# Fitting a helical minibinder to YjhB

A phenylalanine at the end of a helix was the landmark of this site on YjhB, a putative ADP-ribose pyrophosphatase from Bacillus subtilis. Its aromatic ring shared the surface with a mixture of aliphatic and charged side chains.

Target sequence: MIKVQTKWLERAQRIRAIAQAGLAFSKDVYDRERYEELMKLSAEMMADYSEKDIEVITDLWQGEKGYPTPKADVRGAVFRENQILLVREKHDELWSLPGGFCEIGLSPAENVVKEIKEESGYDTEPSRLLAVLDSHKHSHPPQPYHYYKIFIACSMTDGQGETGIETNHAAFFPEDRLPPLSPKRNTPSQLSMLFDFLRHPDKKTIFD

Starting binder, 75 residues: SGWEARLRRMNADELQRTIEALINEHTGLRKRHYQRPAEIYQTGPAAERANKAFAREHARLARQLLTASLLLKAR

Computed backbone of the complex, before any changes:
């Protein structure tokens, strides 16, 4: 059952990509109508296999034009005293690594440093690429976008460990006492992977 | 059309396999068209012919994909 649901989610995303590409290039009225119908079918398939209403899915997808690619998601791994920095989302109060989808105009390293600063208040420097993971190969809830998750190790710069801008929305946690995670953003196995990099600094970058 | 009649005779499993094959064929078509992005931005009659051929084949496969998807939905 889970395997069948995952296959249909991937098919929906790929059919949507086909329709989106067709609408970017087609001028023929009848071909455009067929692409619009494919877009609608893909949204219905996604709604059948996710928690989201078809109208929400359709609205999310209308913002993307042209040739579709997976979204790039960056996540920062910041360690202090064998604890990892997490941030709490206000709307669901679940915790995740600082980060999000990359903004146009910034490199992945620039994006993750910016996100860490905005979400936690810490100034960091990127030190190492840890992993690039395909969202489809991990236990994330169904969602309308295919994305690659890019994990970057970041080190705090001077002056920050002393003040400790730890708040009710940003704090460091040890591996054995992680707070409730946001599964859309990070899985427990992904956090374990990051602590493994802490324990084994010579471990090679992971990609799948 | 012949392909439409073939799709109508298919059971649900055959339709699912056909949909997967059509999706994969679309991917191959797009990869071949975009394998050298600089050529995509070229102008002139040859570039126009290549773009029109791509659009035509992409639409042809999309018609089959839509029909197969609707037939599977109705099963």

Each mutant was made from the running best and compared with it. Every structure and every effect on binding described here was predicted by computation rather than measured.

## The binder's three helices

The first mutant combined Leu66Phe and Lys73Arg, both in binder helix 3, and ranked lower than the start. It traded a branched side chain for a ring and one positive group for another. Neither design could be placed reliably on the target, so contacts offered no explanation.

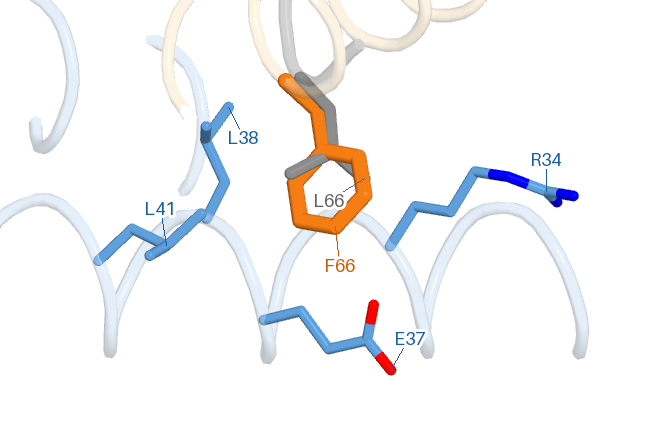
Leu66Phe is shown with the old side chain in gray, the new one in orange, and target Arg34, Glu37, Leu38 and Leu41 in blue. Throughout, dashed lines are the polar contacts of just the one model drawn; the discussion ignores those that don't recur across predictions.

His26Trp in helix 2, together with His58Met in helix 3, was predicted to be harmful. Two polar rings gave way to more hydrophobic side chains, but what they touched was uncertain.

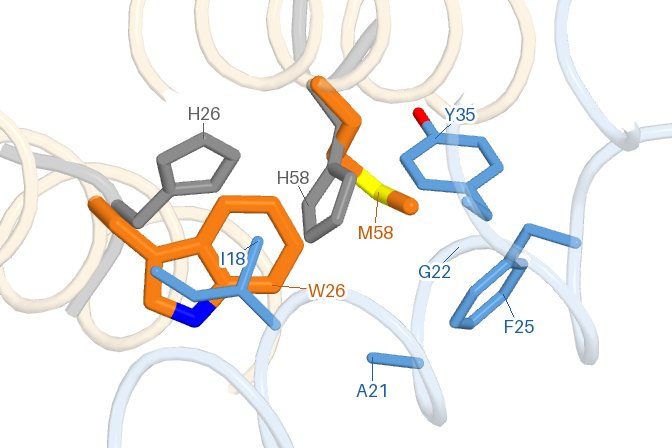
His26Trp and His58Met appear with target Ile18, Ala21, Gly22, Phe25 and Tyr35.

With Arg30Lys in helix 2 and Ala62Phe in helix 3, the binder ranked worse. The first replacement preserved a charge, while the second added considerable bulk. Without a dependable pose, neither could be singled out.

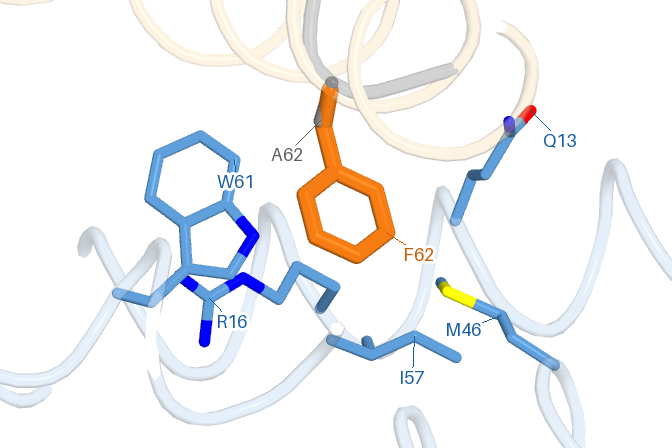
Ala62Phe is drawn with target Gln13, Arg16, Met46, Ile57 and Trp61, with the old binder overlaid on the new pose.

Ile23Glu and Tyr34Ala, both in helix 2, produced a mutant that ranked lower. Both removed nonpolar surface, although the model was too uncertain to show whether that surface had met the target.

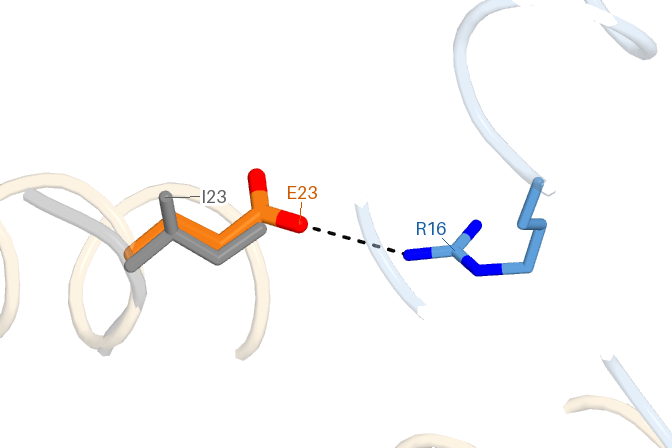
Ile23Glu appears with target Arg16, the old binder superimposed on the new pose.

Next came Arg9Lys in helix 1 and Leu66Val in helix 3, a pair predicted to be harmful. Both were chemically conservative, though valine is shorter than leucine and less comfortable in a helix. No trustworthy contacts emerged to explain the drop.

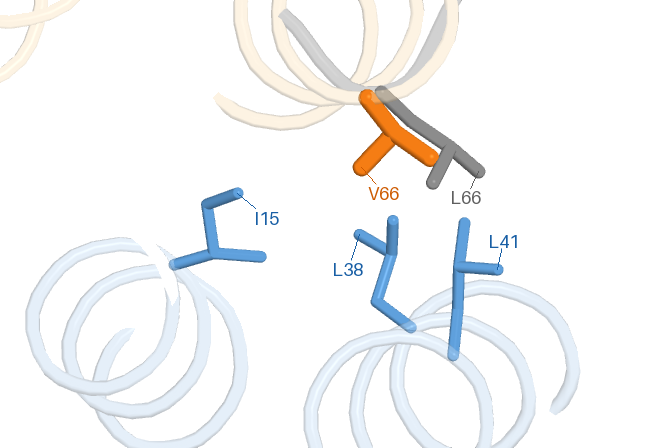
Leu66Val is shown with target Ile15, Leu38 and Leu41, with the old binder fitted onto the new pose.

## Along helices 2 and 3

The mutant carrying Ile23Trp and Thr27Tyr ranked worse than the start. It put two large aromatic groups one turn apart on helix 2, and their position against the target remained unresolved.

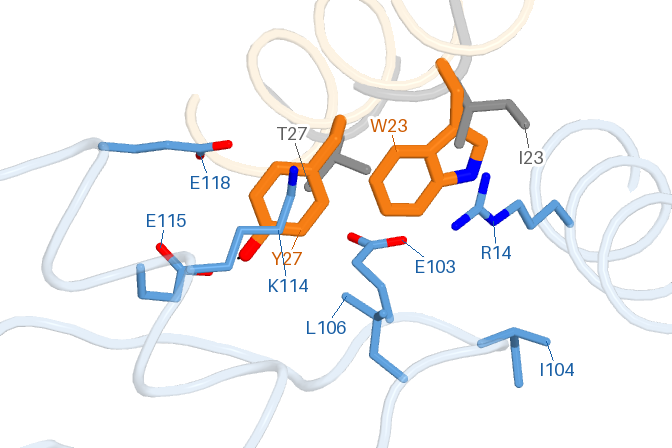
Ile23Trp and Thr27Tyr appear with target residues including Arg14, Glu103, Ile104 and Glu115, the old binder overlaid on the new pose.

Arg30Phe in helix 2 and Leu65Met in helix 3 were predicted to be harmless, ranking about level with the start. A positive charge was lost and one hydrophobic side chain became more flexible, but the pose was still doubtful. The start stayed the running best.

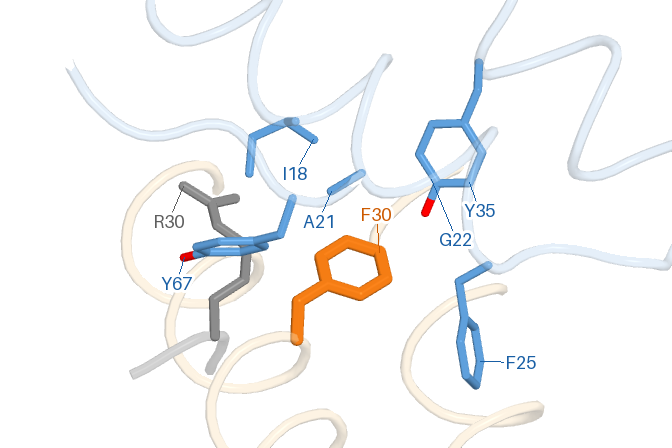
Arg30Phe is drawn with target Ile18, Ala21, Gly22, Phe25, Tyr35 and Tyr67.

Pairing Ile23Gln in helix 2 with Leu66Trp in helix 3 gave a lower rank. One aliphatic side chain became polar and the other much larger, with no reliable interface to show which mattered.

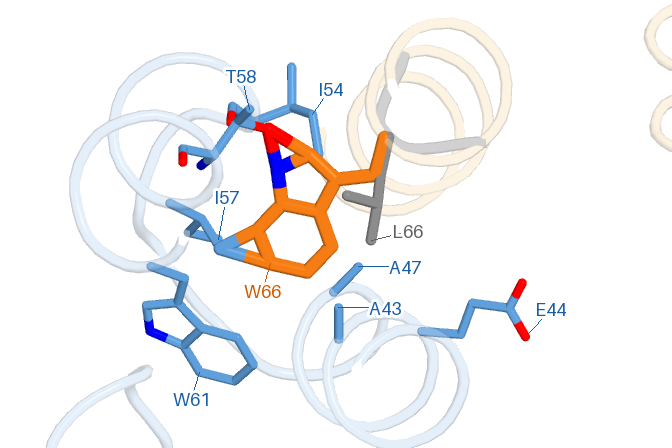
Leu66Trp appears with target residues including Glu44, Ile54, Ile57 and Trp61, the old binder superimposed on the new pose.

For Tyr34Ile in helix 2 and Leu65Phe in helix 3, the predicted effect was harmful. One helix lost a ring as the other gained one, and the uncertain placement left the result unexplained.

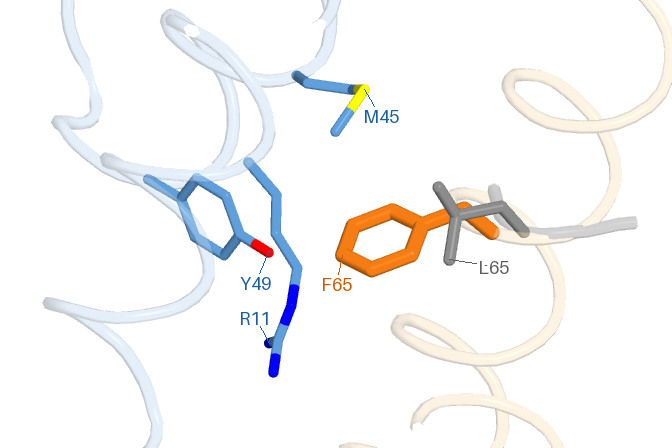
Leu65Phe is shown with target Arg11, Met45 and Tyr49, with the old binder aligned to the new pose.

His58Val and Leu66Asp, both in helix 3, ranked worse as a pair. Valine and aspartate are both relatively poor helix formers, which may have contributed, but there were no firm contacts to compare.

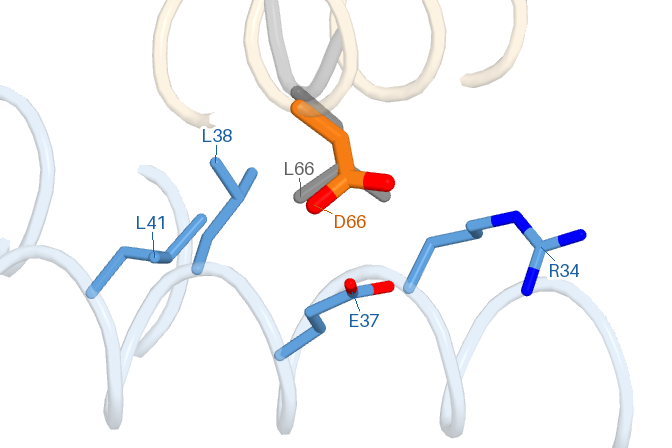
Leu66Asp appears with target Arg34, Glu37, Leu38 and Leu41, the old binder overlaid on the new pose.

The helix 2 mutant with Asn24Arg and Arg30Ile probably ranked lower. In effect, it moved a positive charge six residues back and left a hydrophobic group in its place. Its pose was too unsure to interpret.

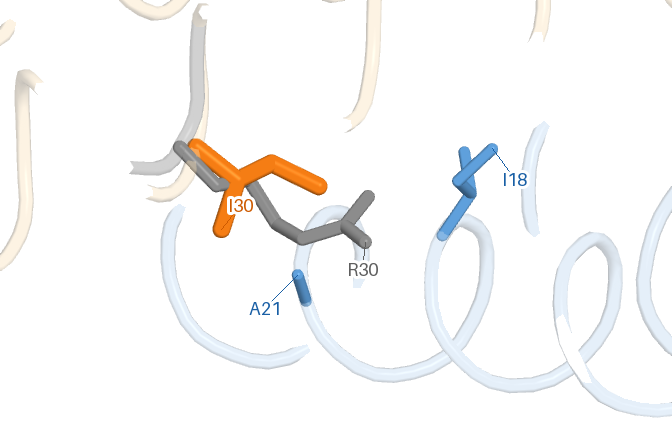
Arg30Ile is drawn with target Ile18 and Ala21, with the old binder fitted onto the new pose.

Ala59Glu and Leu65Tyr were together predicted to be harmful. Both added size and polarity to helix 3, again without a credible pose to explain the outcome. The running best was still the starting design.

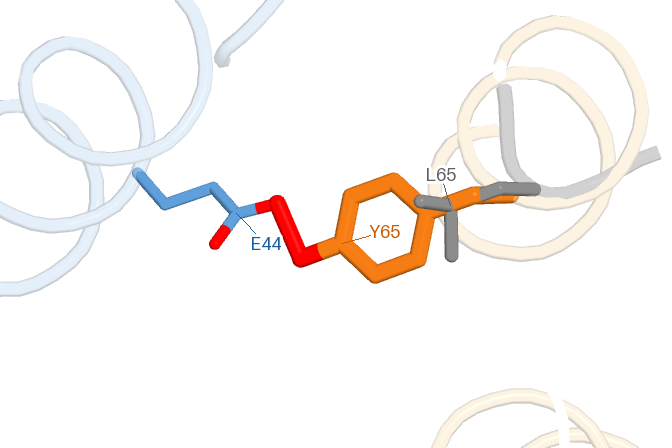
Leu65Tyr appears with target Glu44, the old binder superimposed on the new pose.

With Gln16Asp in helix 2 and Lys52Asp in helix 3, the binder ranked higher, and this mutant became the running best. Unlike its parent, it had a pose clear enough to read. Binder Asp16 formed salt bridges with target Lys7 and Arg11, plus a backbone hydrogen bond with Arg11. Binder Asp52 formed a salt bridge with target Lys27.

Charge complementarity was a plausible reason. The neutral glutamine could not have made a salt bridge, and the old lysine would have been expected to repel target Lys27 in this arrangement. The two acids may have anchored the binder at opposite ends of one target helix, although their separate contributions were not tested.

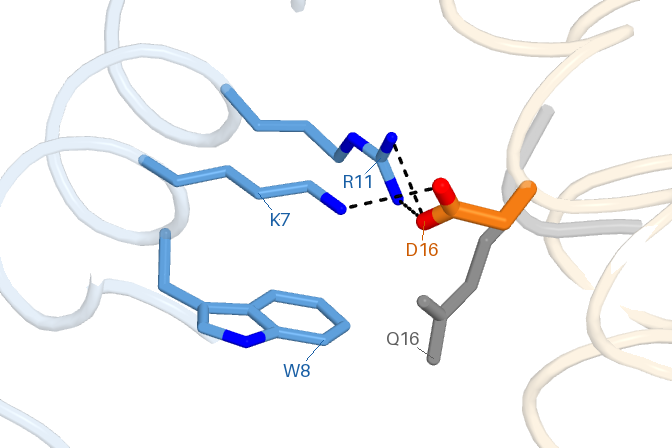
Gln16Asp is shown with target Lys7, Trp8 and Arg11.

## The connecting loop and its flanking helices

Gln42Asp, in the loop between helices 2 and 3, and Ser69Ile, in helix 3, were predicted to be helpful, and both were carried forward. Binder Ser69 had only grazed target Ile15 and Leu41, whereas Ile69 nestled against target Ile15 and Met45. Binder position 42 made no lasting contact with the target before or after.

Elsewhere, binder Leu72 settled against target Trp8 and binder Lys73 against target Leu41, while binder Ile19 lost its packing with target Arg11. A larger, nonpolar side chain seemed better suited than serine to this hydrophobic patch, but the loop replacement could also have contributed.

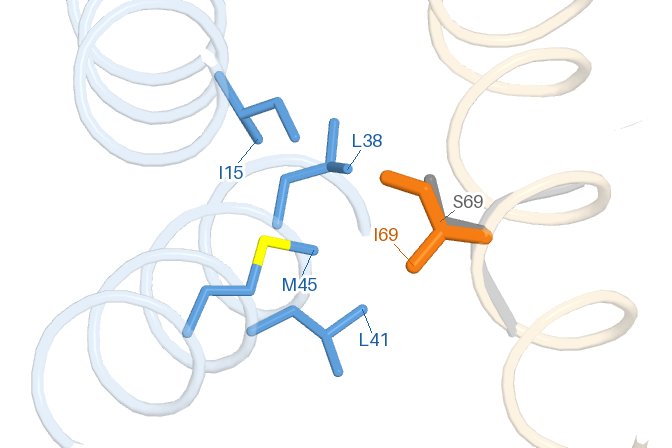
Ser69Ile appears with target Ile15, Leu38, Leu41 and Met45.

Asn51Val and His58Met, both in helix 3, left the rank about unchanged and were not kept. Binder Val51 lay against target Phe25, as the asparagine had. Binder His58 had packed against target Ile18 and Tyr35 and hydrogen bonded to that tyrosine. Met58 instead touched target Ala21 and had a backbone hydrogen bond with Tyr35.

On binder helix 2, Thr27 exchanged a hydrogen bond to target Arg14 for packing against target Glu103. Binder Arg30 left target Tyr67, met target Ala21 and formed a salt bridge with Glu103. The gains and losses may have roughly cancelled.

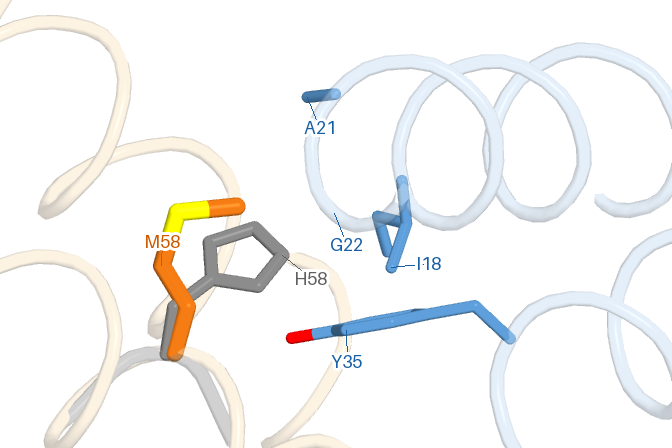
His58Met is drawn with target Ile18, Ala21, Gly22 and Tyr35, with the old binder aligned to the new pose.

The combination of Ile19Val in helix 2 and Asn51Trp in helix 3 was predicted to be harmless, but did not displace the running best. Binder Ile19 had just brushed target Trp8, while Val19 rested against target Arg11. Binder Trp51 kept the contact with target Phe25.

Binder Gln35 gained a hydrogen bond to target Glu103, and binder Arg36 gained packing and a hydrogen bond with target His91. In return, the salt bridge from binder Asp52 to target Lys27 disappeared, as did packing from binder Arg30 to target Tyr67 and from binder Ala55 to target Phe25. The interface appeared to have been rearranged with no net benefit.

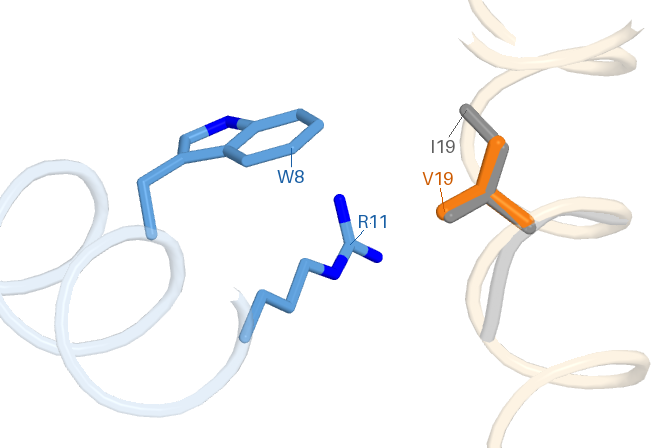
Ile19Val appears with target Trp8 and Arg11, the old binder overlaid on the new pose.

His26Leu in helix 2 and Tyr41Gly in the loop gave a mutant that ranked better and became the running best. Binder Leu26 sat against target Ile18, as the histidine had, and its nonpolar side chain was plausibly the better match for isoleucine. Neither tyrosine nor glycine at binder position 41 touched the target consistently, though glycine may have let the loop adjust.

Three binder residues gained target partners: Arg30 packed against Ala21, Lys31 formed a salt bridge with Glu103, and Tyr34 met Tyr145. Binder Thr27 lost its hydrogen bond to target Arg14, and binder Arg30 parted from target Tyr67. Either replacement, or both, could have driven the improvement.

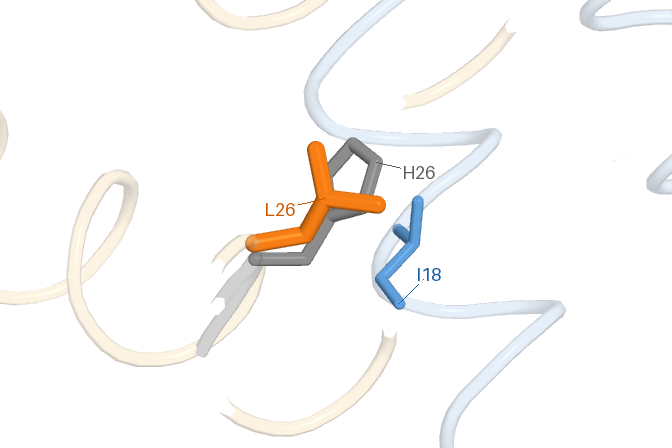
His26Leu is shown with target Ile18.

## The whole interface

The best design overall carried Gln16Asp, His26Leu, Tyr41Gly, Gln42Asp, Lys52Asp and Ser69Ile. It ranked far higher than the start, and its interface was predicted with moderate confidence.

Final sequence: SGWEARLRRMNADELDRTIEALINELTGLRKRHYQRPAEIGDTGPAAERANDAFAREHARLARQLLTAILLLKAR

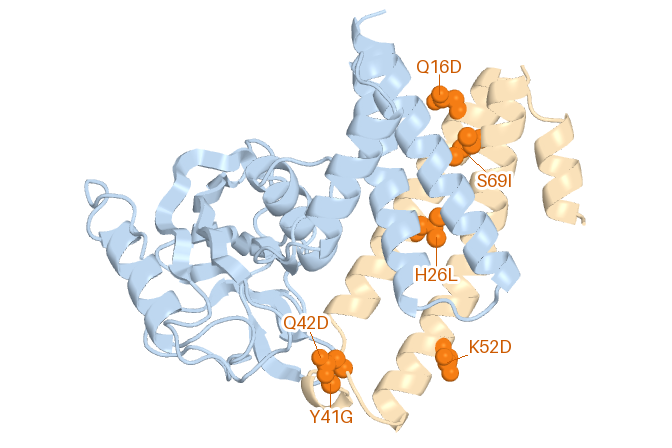
The whole final complex is shown with the target in pale blue, the binder in pale orange, and the side chains that differ from the start as orange spheres.

## What YjhB wanted from a binder

The predictions favored a hydrophobic middle built from two binder helices. On helix 2, aliphatic Ile23 lay against target Ile15 and Ile18, and Leu26 joined it at Ile18. On helix 3, Leu65 and Leu66 covered target Leu38, Ile69 reached target Met45, and Leu72 met target Trp8. The target's landmark Phe25 was surrounded by the rings of binder His33, Tyr34 and Phe54, along with Asn51 and Ala55. Position 51 seemed permissive, since valine and tryptophan also kept that contact.

Around this middle, the predictions favored opposing charges. Acids at binder positions 16, 20 and 52 faced target Lys7, Arg11, Arg14 and Lys27. Basic side chains at binder positions 30 and 31 paired with target Glu103, while binder Arg63 paired with target Asp31 and binder Lys73 with target Glu44.

The rankings argued against disturbing binder Ile23, Tyr34 or Leu66. Every mutant that altered one of them ranked lower, whether it put Glu, Gln or Trp at 23, Ala or Ile at 34, or Phe, Val, Trp or Asp at 66. Those replacements all came in pairs and lacked reliable poses, so the warning was tentative. Overall, the predictions favored keeping these side chains, setting leucine or isoleucine against the target's aliphatic surface, and meeting its lysines and arginines with acids.